# An antibody against a Roseobacteraceae toxin

The antibody Fv studied here covers a helical surface and the neighboring loops and strands of a toxin from Roseobacteraceae. This patch mixes aromatic rings with polar and charged side chains. All structures and outcomes below are computed predictions, plausible but untested by experiment.

Target sequence: MSRVTFSPAAAADMDAIWDYTVNEWGADQADRYTDDIRDVCISLARGEKRGRIVDVREGYLKHAVGRHLVFFRSTDTGIEVIRILHQSMDVGRHL

Starting antibody: VH: EVQLVESGGGLVKPGGSLKLSCAASGFTFSSSYMSWVRQTPEKRLELVAHIRDDGGTAYYPDTVKGRFTISRDNAKNTLYLQMSSLKSEDTAMYYCTRENPNMGPLDYWGQGTTLTVSS VL: DIVMTQSHKFMSTSVGDRVSITCKASQDIDQILAWYQQRPGQSPKLLIYSARYRNTGVPDRFTGSGSGTDFTFTISSVQAEDLAVYYCQQGNEDLKTFGGGTKLEIK

The two are predicted to dock like this:
Amino acid sequence: MSRVTFSPAAAADMDAIWDYTVNEWGADQADRYTDDIRDVCISLARGEKRGRIVDVREGYLKHAVGRHLVFFRSTDTGIEVIRILHQSMDVGRHL
Amino acid sequence: EVQLVESGGGLVKPGGSLKLSCAASGFTFSSSYMSWVRQTPEKRLELVAHIRDDGGTAYYPDTVKGRFTISRDNAKNTLYLQMSSLKSEDTAMYYCTRENPNMGPLDYWGQGTTLTVSS
Amino acid sequence: DIVMTQSHKFMSTSVGDRVSITCKASQDIDQILAWYQQRPGQSPKLLIYSARYRNTGVPDRFTGSGSGTDFTFTISSVQAEDLAVYYCQQGNEDLKTFGGGTKLEIK
Repeated sequence: MSRVTFSPAAAADMDAIWDYTVNEWGADQADRYTDDIRDVCISLARGEKRGRIVDVREGYLKHAVGRHLVFFRSTDTGIEVIRILHQSMDVGRHL
Repeated sequence: EVQLVESGGGLVKPGGSLKLSCAASGFTFSSSYMSWVRQTPEKRLELVAHIRDDGGTAYYPDTVKGRFTISRDNAKNTLYLQMSSLKSEDTAMYYCTRENPNMGPLDYWGQGTTLTVSS
Repeated sequence: DIVMTQSHKFMSTSVGDRVSITCKASQDIDQILAWYQQRPGQSPKLLIYSARYRNTGVPDRFTGSGSGTDFTFTISSVQAEDLAVYYCQQGNEDLKTFGGGTKLEIK
């Protein structure tokens, strides 16, 4: 019922997080962390977690997972994930 | 095998200065966040300086802000802590630590170097 | 600053017993919490990250749980080598802060 879709940029963000994490911290951590990100996205799509408004983009919401932020919008069937950015990144330049 | 080796600790009078070093090996230093954590004689742990992987962003708690400066040399795999205006409450064991930037744990700690600030 | 509180400074236990150590954060830190073991004369050692995941090489008897502000670290069957001080630490921001530590003693 509830759907999670990833924009092309968000899919690339997930790949980059996995690549960095596997290379620097190992495969177990990479799997665990990317699973945590996906679980947050599923919870957002089900309404079990609620996002906060993103000031720089009307209609966008954000929610933290680890030291990353999931940027998304609501859809009729769930959410679309727009980006997954580290907290240190400039939101205006990347969103 | 990850190694973090601190050096430069010693006995300093109040108001004095001292620079700590941490030699790192066994991992990609330039991709890691690094921190200095001190342990007081009362066994309390405090992060006193944090630096991101590129050296461009540093963070300090109010207790040491303006007196301590963290820096890194990624070409030499070395982390530094410049301390000035030292106080007796700065007496502690100082640890060099590596941080996982995704989740925030300090997954490796050096053996520490001792700073004593006493008249 | 996020204040981390470990309400018990000391806990007595016996080999084979189950022991739980608690940690409370002054604000919601999601699950970005770590647990460390420090044996006498040694540096702290990471046991648990993300509140619930064991670090590499950490025995199954060590577990963690919790989310938000309330966290628990459990040793399911205490062994002699588990006598140490245990610290919690939040990693929810660049300024990491630690709990005051809980010393585990055998009676």

Antibody residues carry HC (heavy chain) or LC (light chain) and are numbered sequentially along each chain. Residues without a prefix belong to the toxin. Each variant is compared with the parent sequence, meaning the best design so far.

## CDR-H3 and its neighbors

The first variant combines HC N102F with LC N92A and LC K96P in CDR-L3. HC N102 hydrogen-bonds to T21 and rests against Y33, with backbone bonds involving Y33 and R67. LC N92 grazes R67 and Q87, while LC K96 puts a like charge near R67.

The variant greatly underperforms in silico. The phenylalanine reaches I17, Y20, H68 and H86, but the T21 bond disappears, as does the salt bridge from LC D94 to R67. Added packing may not repay these polar losses.

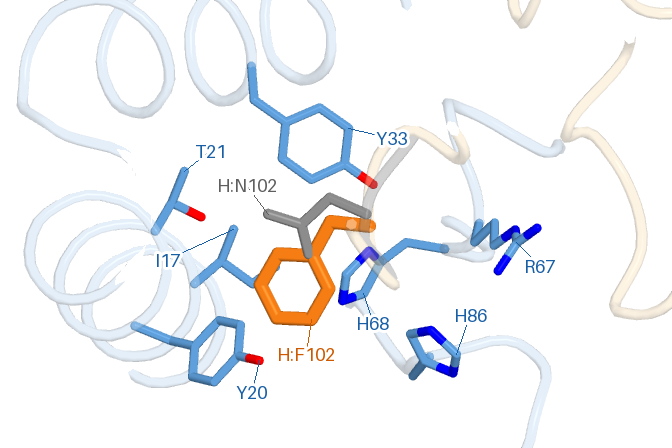
HC N102F among I17, Y20, T21, Y33, R67, H68 and H86, with the old side chain gray, the new one orange and target residues blue. These views use one predicted model apiece and draw its polar contacts as dashes; the text follows the consensus of the predictions, so the two can differ.

HC E99V and HC N100F replace a glutamate paired with R67 and an asparagine that lies against W25 and hydrogen-bonds to Q29. Together they are predicted to be very harmful, and no reliable binding pose emerges. Neither hydrophobic side chain can reproduce the polar interaction it replaces, a plausible cause.

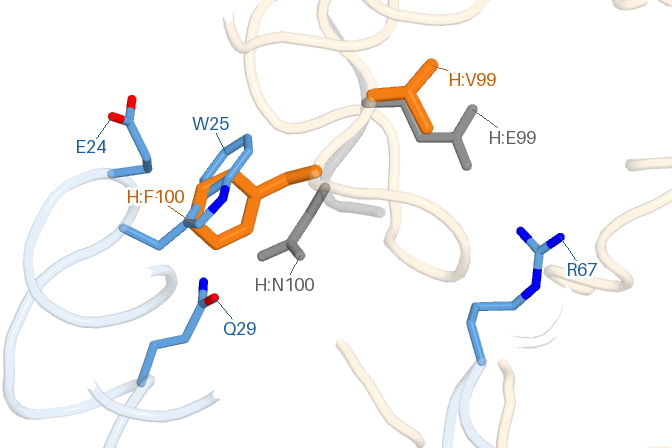
HC E99V and HC N100F overlaid on the parent pose near W25, Q29 and R67.

HC E99K reverses the charge facing R67, while LC Y49I replaces a framework tyrosine that contacts Q29 and hydrogen-bonds to R32. This pair falls far behind in silico, with its placement uncertain. Lysine could repel R67, and isoleucine has no hydroxyl to offer R32.

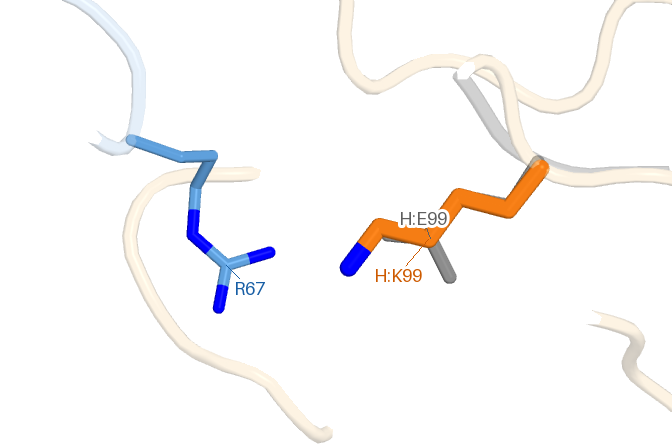
HC E99K overlaid on the parent pose beside R67.

The next variant makes HC N100F and HC N102F, at the partners of Q29 and T21, and adds LC I32T where CDR-L1 meets G66. The predicted harm is severe, and the complex is poorly defined. Two rings in place of small amides may crowd the loop.

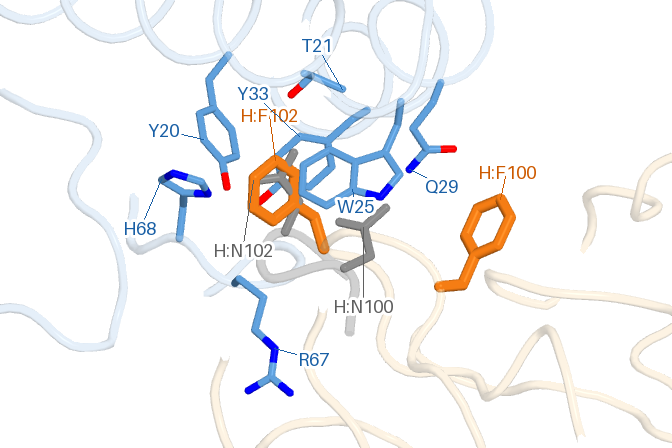
HC N100F and HC N102F with Y20, T21, W25, Q29, Y33 and R67.

HC Y33G, HC D107S and LC Y49V shorten side chains that contact H86, W25 and the Q29/R32 pair, respectively. The variant underperforms badly in silico and has no dependable pose. Trimming such widely separated supports probably leaves too little to position the antibody.

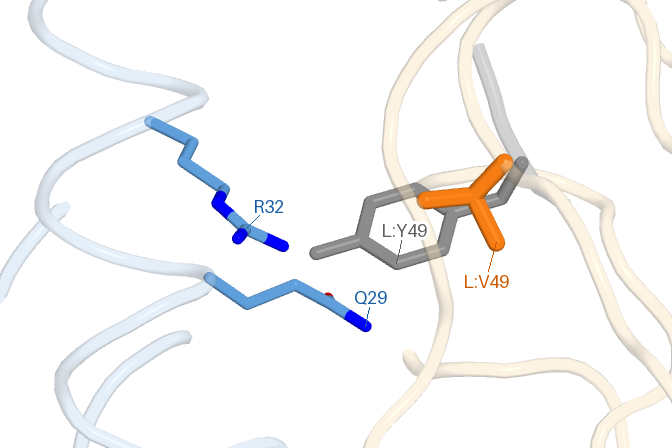
LC Y49V overlaid on the parent pose near Q29 and R32.

HC N102L puts a nonpolar side chain at the T21 hydrogen bond, and LC I32Q puts a polar one against G66. The combination is predicted to be strongly harmful, leaving the pose unresolved. Leucine resembles asparagine in shape but lacks its amide, so polarity may matter here.

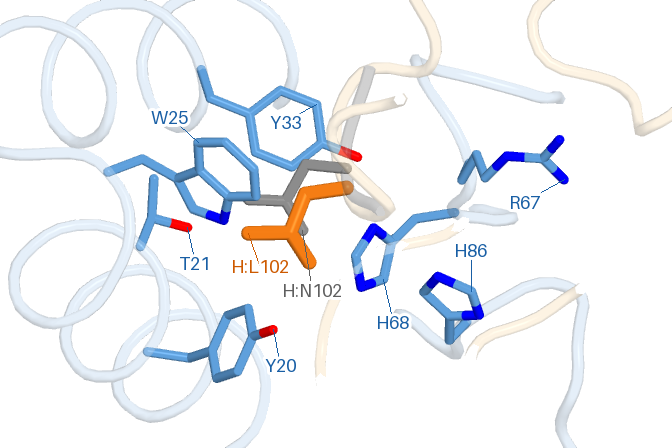
HC N102L with Y20, T21, Y33, R67 and H86.

## The surrounding loops

HC T28D, HC R52G and LC Y53L alter CDR-H1, CDR-H2 and CDR-L2. The threonine hydrogen-bonds to E24, the arginine touches S88 near the like-charged R67, and the tyrosine lies against R32 while bonding to D36.

In silico, the variant does far worse and settles on no clear pose. Aspartate may repel E24, and leucine cannot hydrogen-bond to D36 through its side chain.

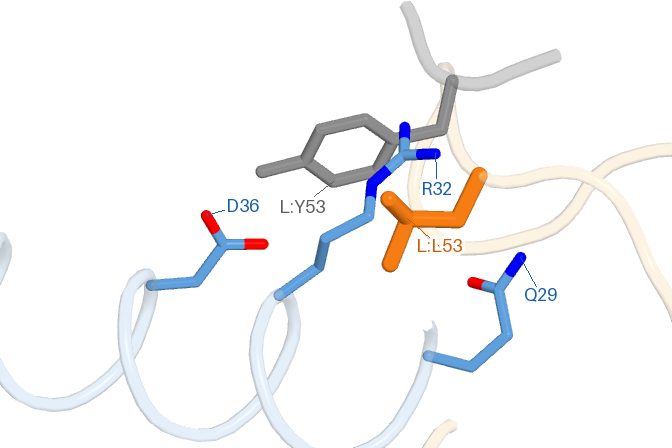
LC Y53L with Q29, R32 and D36.

HC S31K, HC Y33W and LC I32L change a backbone hydrogen-bond partner of Y20, a ring against H86 and a side chain against G66. This variant outperforms the parent sequence in silico and replaces it, carrying all three substitutions forward.

The old contacts persist, and the tryptophan also reaches S88. Backbone bonds often tolerate a new side chain, and leucine preserves hydrophobic bulk. The broader ring may explain the gain, although it is not tested alone.

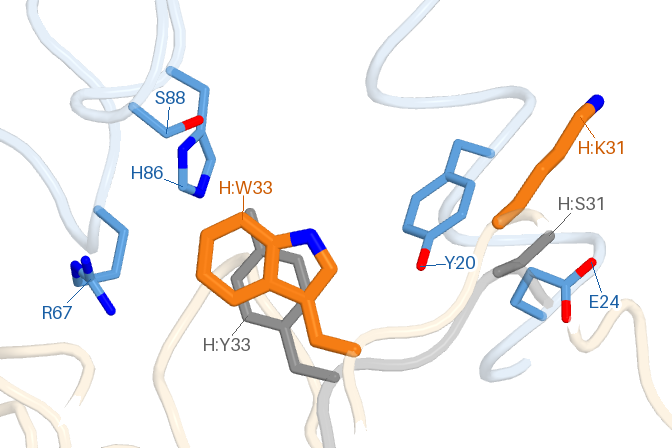
HC S31K and HC Y33W with Y20, E24, R67, H86 and S88.

## The T21 site and the contacts around it

HC N102F, at the T21 site, now accompanies HC G56I, which replaces a glycine with no lasting toxin contact, and LC R52K, which replaces an arginine salt-bridged to D36. The set is predicted to be very harmful. Phenylalanine again trades the T21 bond for packing, isoleucine finds no partner, lysine only brushes D36, and HC W33 loses S88. Positive charge alone may not substitute for arginine's reach and geometry.

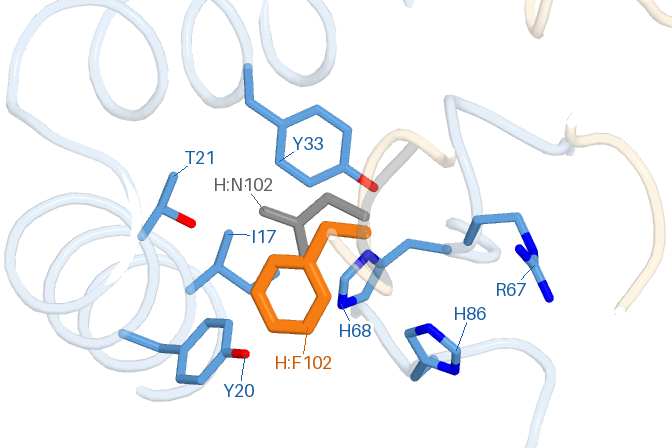
HC N102F with I17, Y20, T21, Y33, H68 and H86.

HC N100F and HC N102F again replace the partners of Q29 and T21, this time with LC Q31K at a position lacking steady contact. The variant underperforms heavily in silico, without a trustworthy pose. The repeated result casts suspicion on the shared phenylalanines.

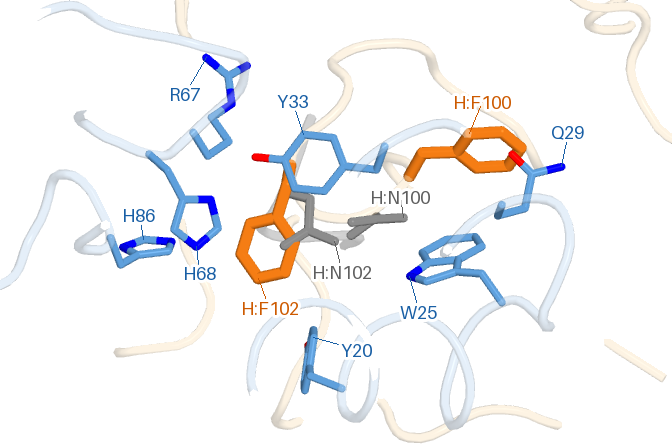
HC N100F and HC N102F with Y20, W25, Q29, Y33 and H86.

HC N102Q lengthens the amide facing T21. It comes with HC D107L, beside W25, and LC Y49L, at the Q29/R32 contact. Substantial harm is predicted.

Glutamine keeps the T21 bond but loses the backbone bond with Y33. HC L107 still meets W25, joined by HC Y108, while LC L49 gives up R32 and scarcely reaches Q29. HC K31 also loses Y20, and HC M103 loses Q29. The longer amide may shift the loop, but removing the tyrosine could matter as much.

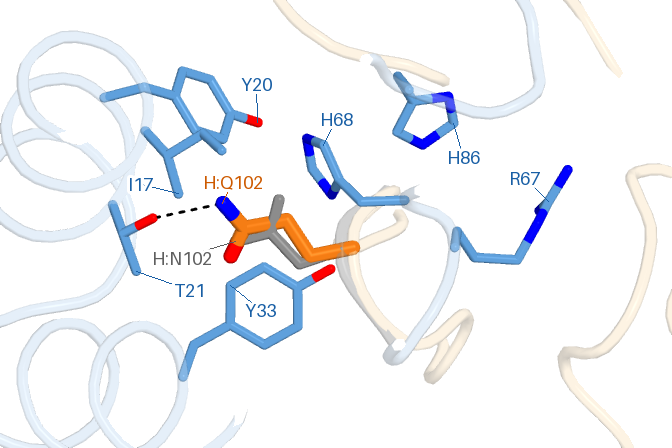
HC N102Q with Y20, T21, Y33 and R67.

HC N102F and LC R52K, at the partners of T21 and D36, are next made without HC G56I. They too underperform greatly in silico. Both polar interactions vanish despite the ring's wider packing, so the earlier decline does not require the isoleucine.

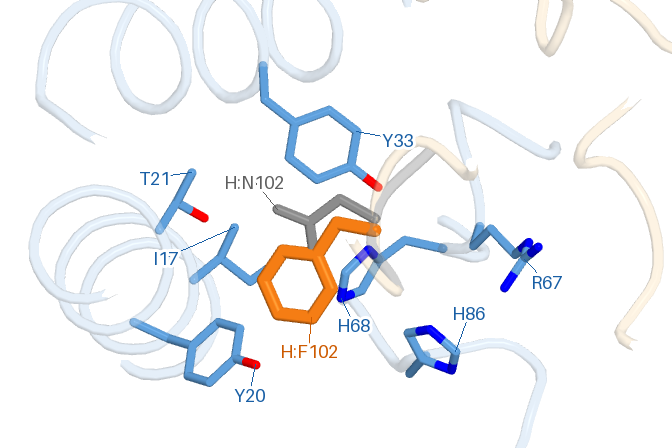
HC N102F with I17, Y20, T21, Y33, R67 and H86.

## The acidic residues E24 and D36

HC T28N and LC R52N change the hydrogen-bond partner of E24 and the salt-bridge partner of D36. The pair is predicted to be highly harmful. HC N28 only skims E24, LC N52 has no stable contact, and LC Y53 stops packing against D36. Being polar is apparently insufficient without the appropriate length or charge.

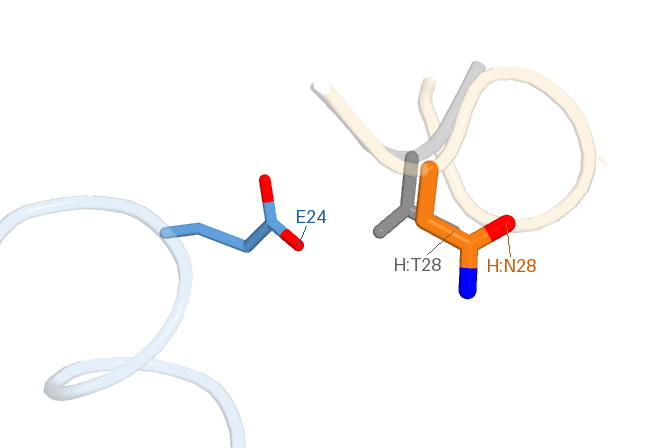
HC T28N beside E24.

## Around W25 and R67

HC R98D replaces an arginine lying against W25, while LC G91P and LC N92S replace residues that lightly touch R67 and, for LC N92, Q87. The variant trails far behind in silico. Proline gains a backbone bond to R67 and serine stays peripheral, but aspartate hardly reaches W25. Arginine's long, cationic side chain probably suits that ring better.

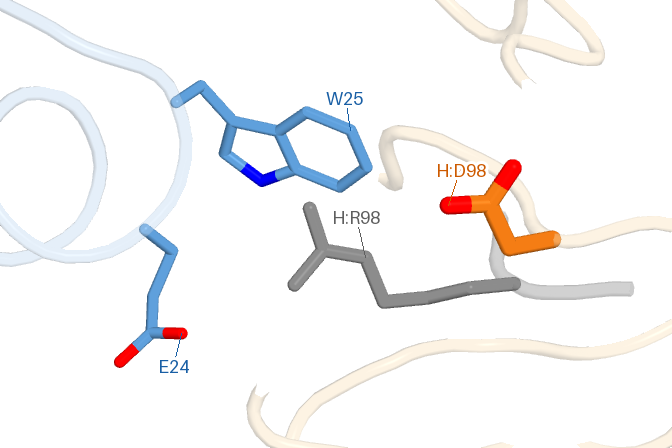
HC R98D with E24 and W25.

HC M103T shortens a side chain touching Q29 and Y33, and HC G104N adds one where there is no steady contact. The pair is predicted to be helpful, and both substitutions enter the parent sequence.

Threonine keeps Y33 but releases Q29, and asparagine settles against R67. LC N92 gains a backbone bond to R67, while LC K96 is no longer close to that like charge. A better environment for R67 is the likely benefit, though neither substitution can be credited separately.

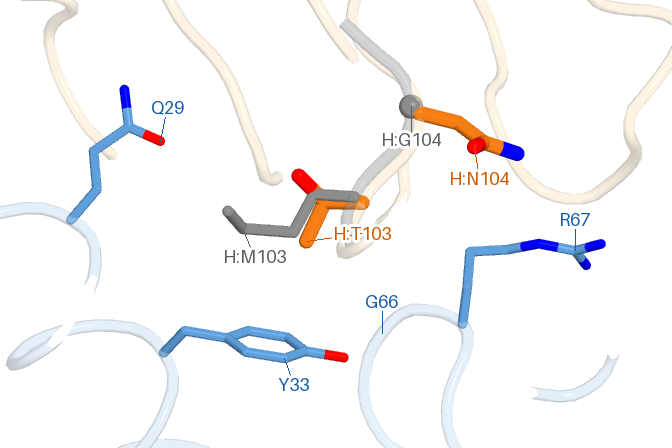
HC M103T and HC G104N with Q29, Y33, G66 and R67.

HC R52S shortens the side chain on S88, and HC N104K replaces the new neighbor of R67. The variant underperforms sharply in silico, with no convincing pose. Lysine may repel R67, while serine may be too short to reach S88.

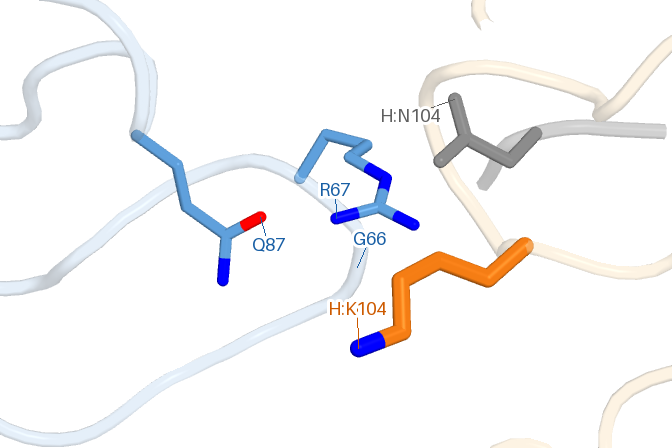
HC N104K with G66, R67 and Q87.

## The Y20/W25 surface and its flanks

HC P101I replaces a proline that nestles against Y20 and W25 and bonds through its backbone to H86. LC L32W enlarges the contact with G66, and LC Y53S shrinks the one with R32 and D36. The predicted effect is very harmful.

Isoleucine loses W25, serine barely reaches R32, and both the LC R52 bridge to D36 and the LC N92 bond to R67 disappear. Tryptophan adds V65 and HC N104 bonds to R67, but HC R52 now brings its like charge close to R67. The loss of proline's fit and the D36 contacts probably outweighs the gains.

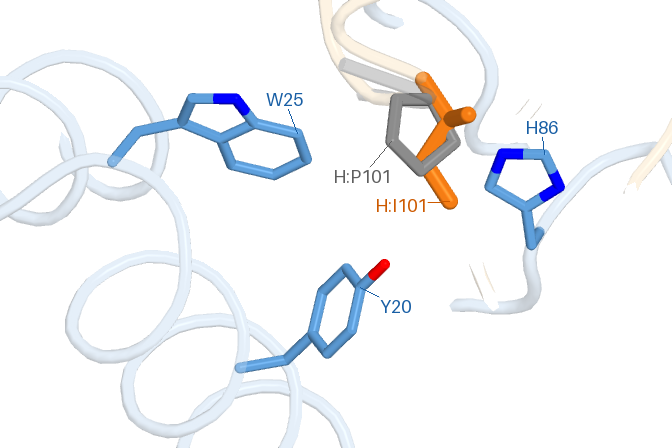
HC P101I with Y20, W25 and H86.

HC T28Y, HC N100Q and HC P101W enlarge the residues facing E24, W25/Q29 and Y20/W25, respectively. In silico the variant is far inferior, and its pose is uncertain. Extra bulk and the loss of proline's rigidity may distort CDR-H3.

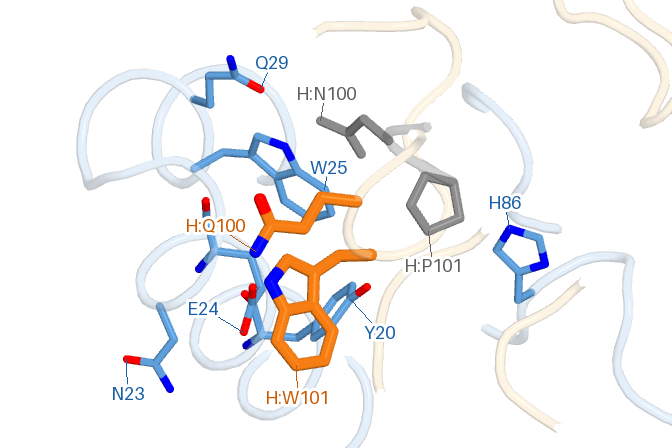
HC N100Q and HC P101W overlaid on the parent pose near Y20, W25, Q29 and H86.

## What the toxin surface favors

The best design carries HC S31K, HC Y33W, HC M103T, HC G104N and LC I32L. It far outperforms the starting antibody in silico, and its interface is predicted with confidence.

Final sequence: VH: EVQLVESGGGLVKPGGSLKLSCAASGFTFSKSWMSWVRQTPEKRLELVAHIRDDGGTAYYPDTVKGRFTISRDNAKNTLYLQMSSLKSEDTAMYYCTRENPNTNPLDYWGQGTTLTVSS VL: DIVMTQSHKFMSTSVGDRVSITCKASQDIDQLLAWYQQRPGQSPKLLIYSARYRNTGVPDRFTGSGSGTDFTFTISSVQAEDLAVYYCQQGNEDLKTFGGGTKLEIK

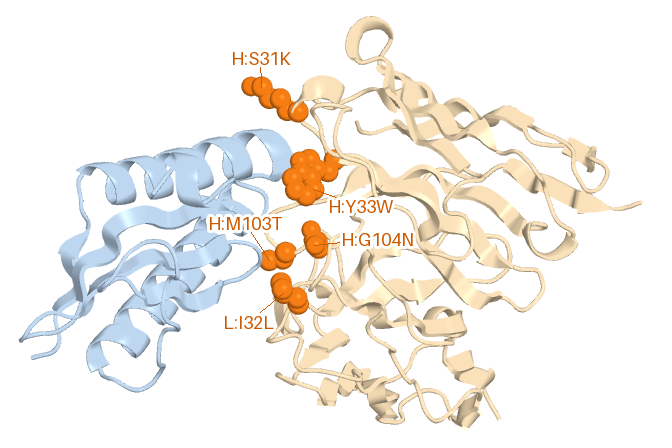
The final complex, with the toxin pale blue, the antibody pale orange and the changed side chains as orange spheres.

The predictions favor a compact CDR-H3, with asparagines at HC 100 and HC 102 bonding to Q29 and T21, and proline at HC 101 against Y20 and W25. HC R98 and HC D107 also engage W25, and HC T103 meets Y33. R67 is best served by neutral or acidic partners, including HC N104, LC D94 and the backbone of LC N92.

Around this core, the modelled interface favors a broad ring at HC 33 for H86 and S88, a small hydroxyl side chain at HC 28 for E24, and an aliphatic residue at LC 32 for G66. LC Y49, LC R52 and LC Y53 supply the reach and polar groups that suit R32 and D36.

The predictions argue against bulkier residues at HC 100 to 102, new positive charge beside R67, and exchanging hydrogen bonds or salt bridges for more packing. Because every variant combines substitutions, these preferences for individual positions remain inferences.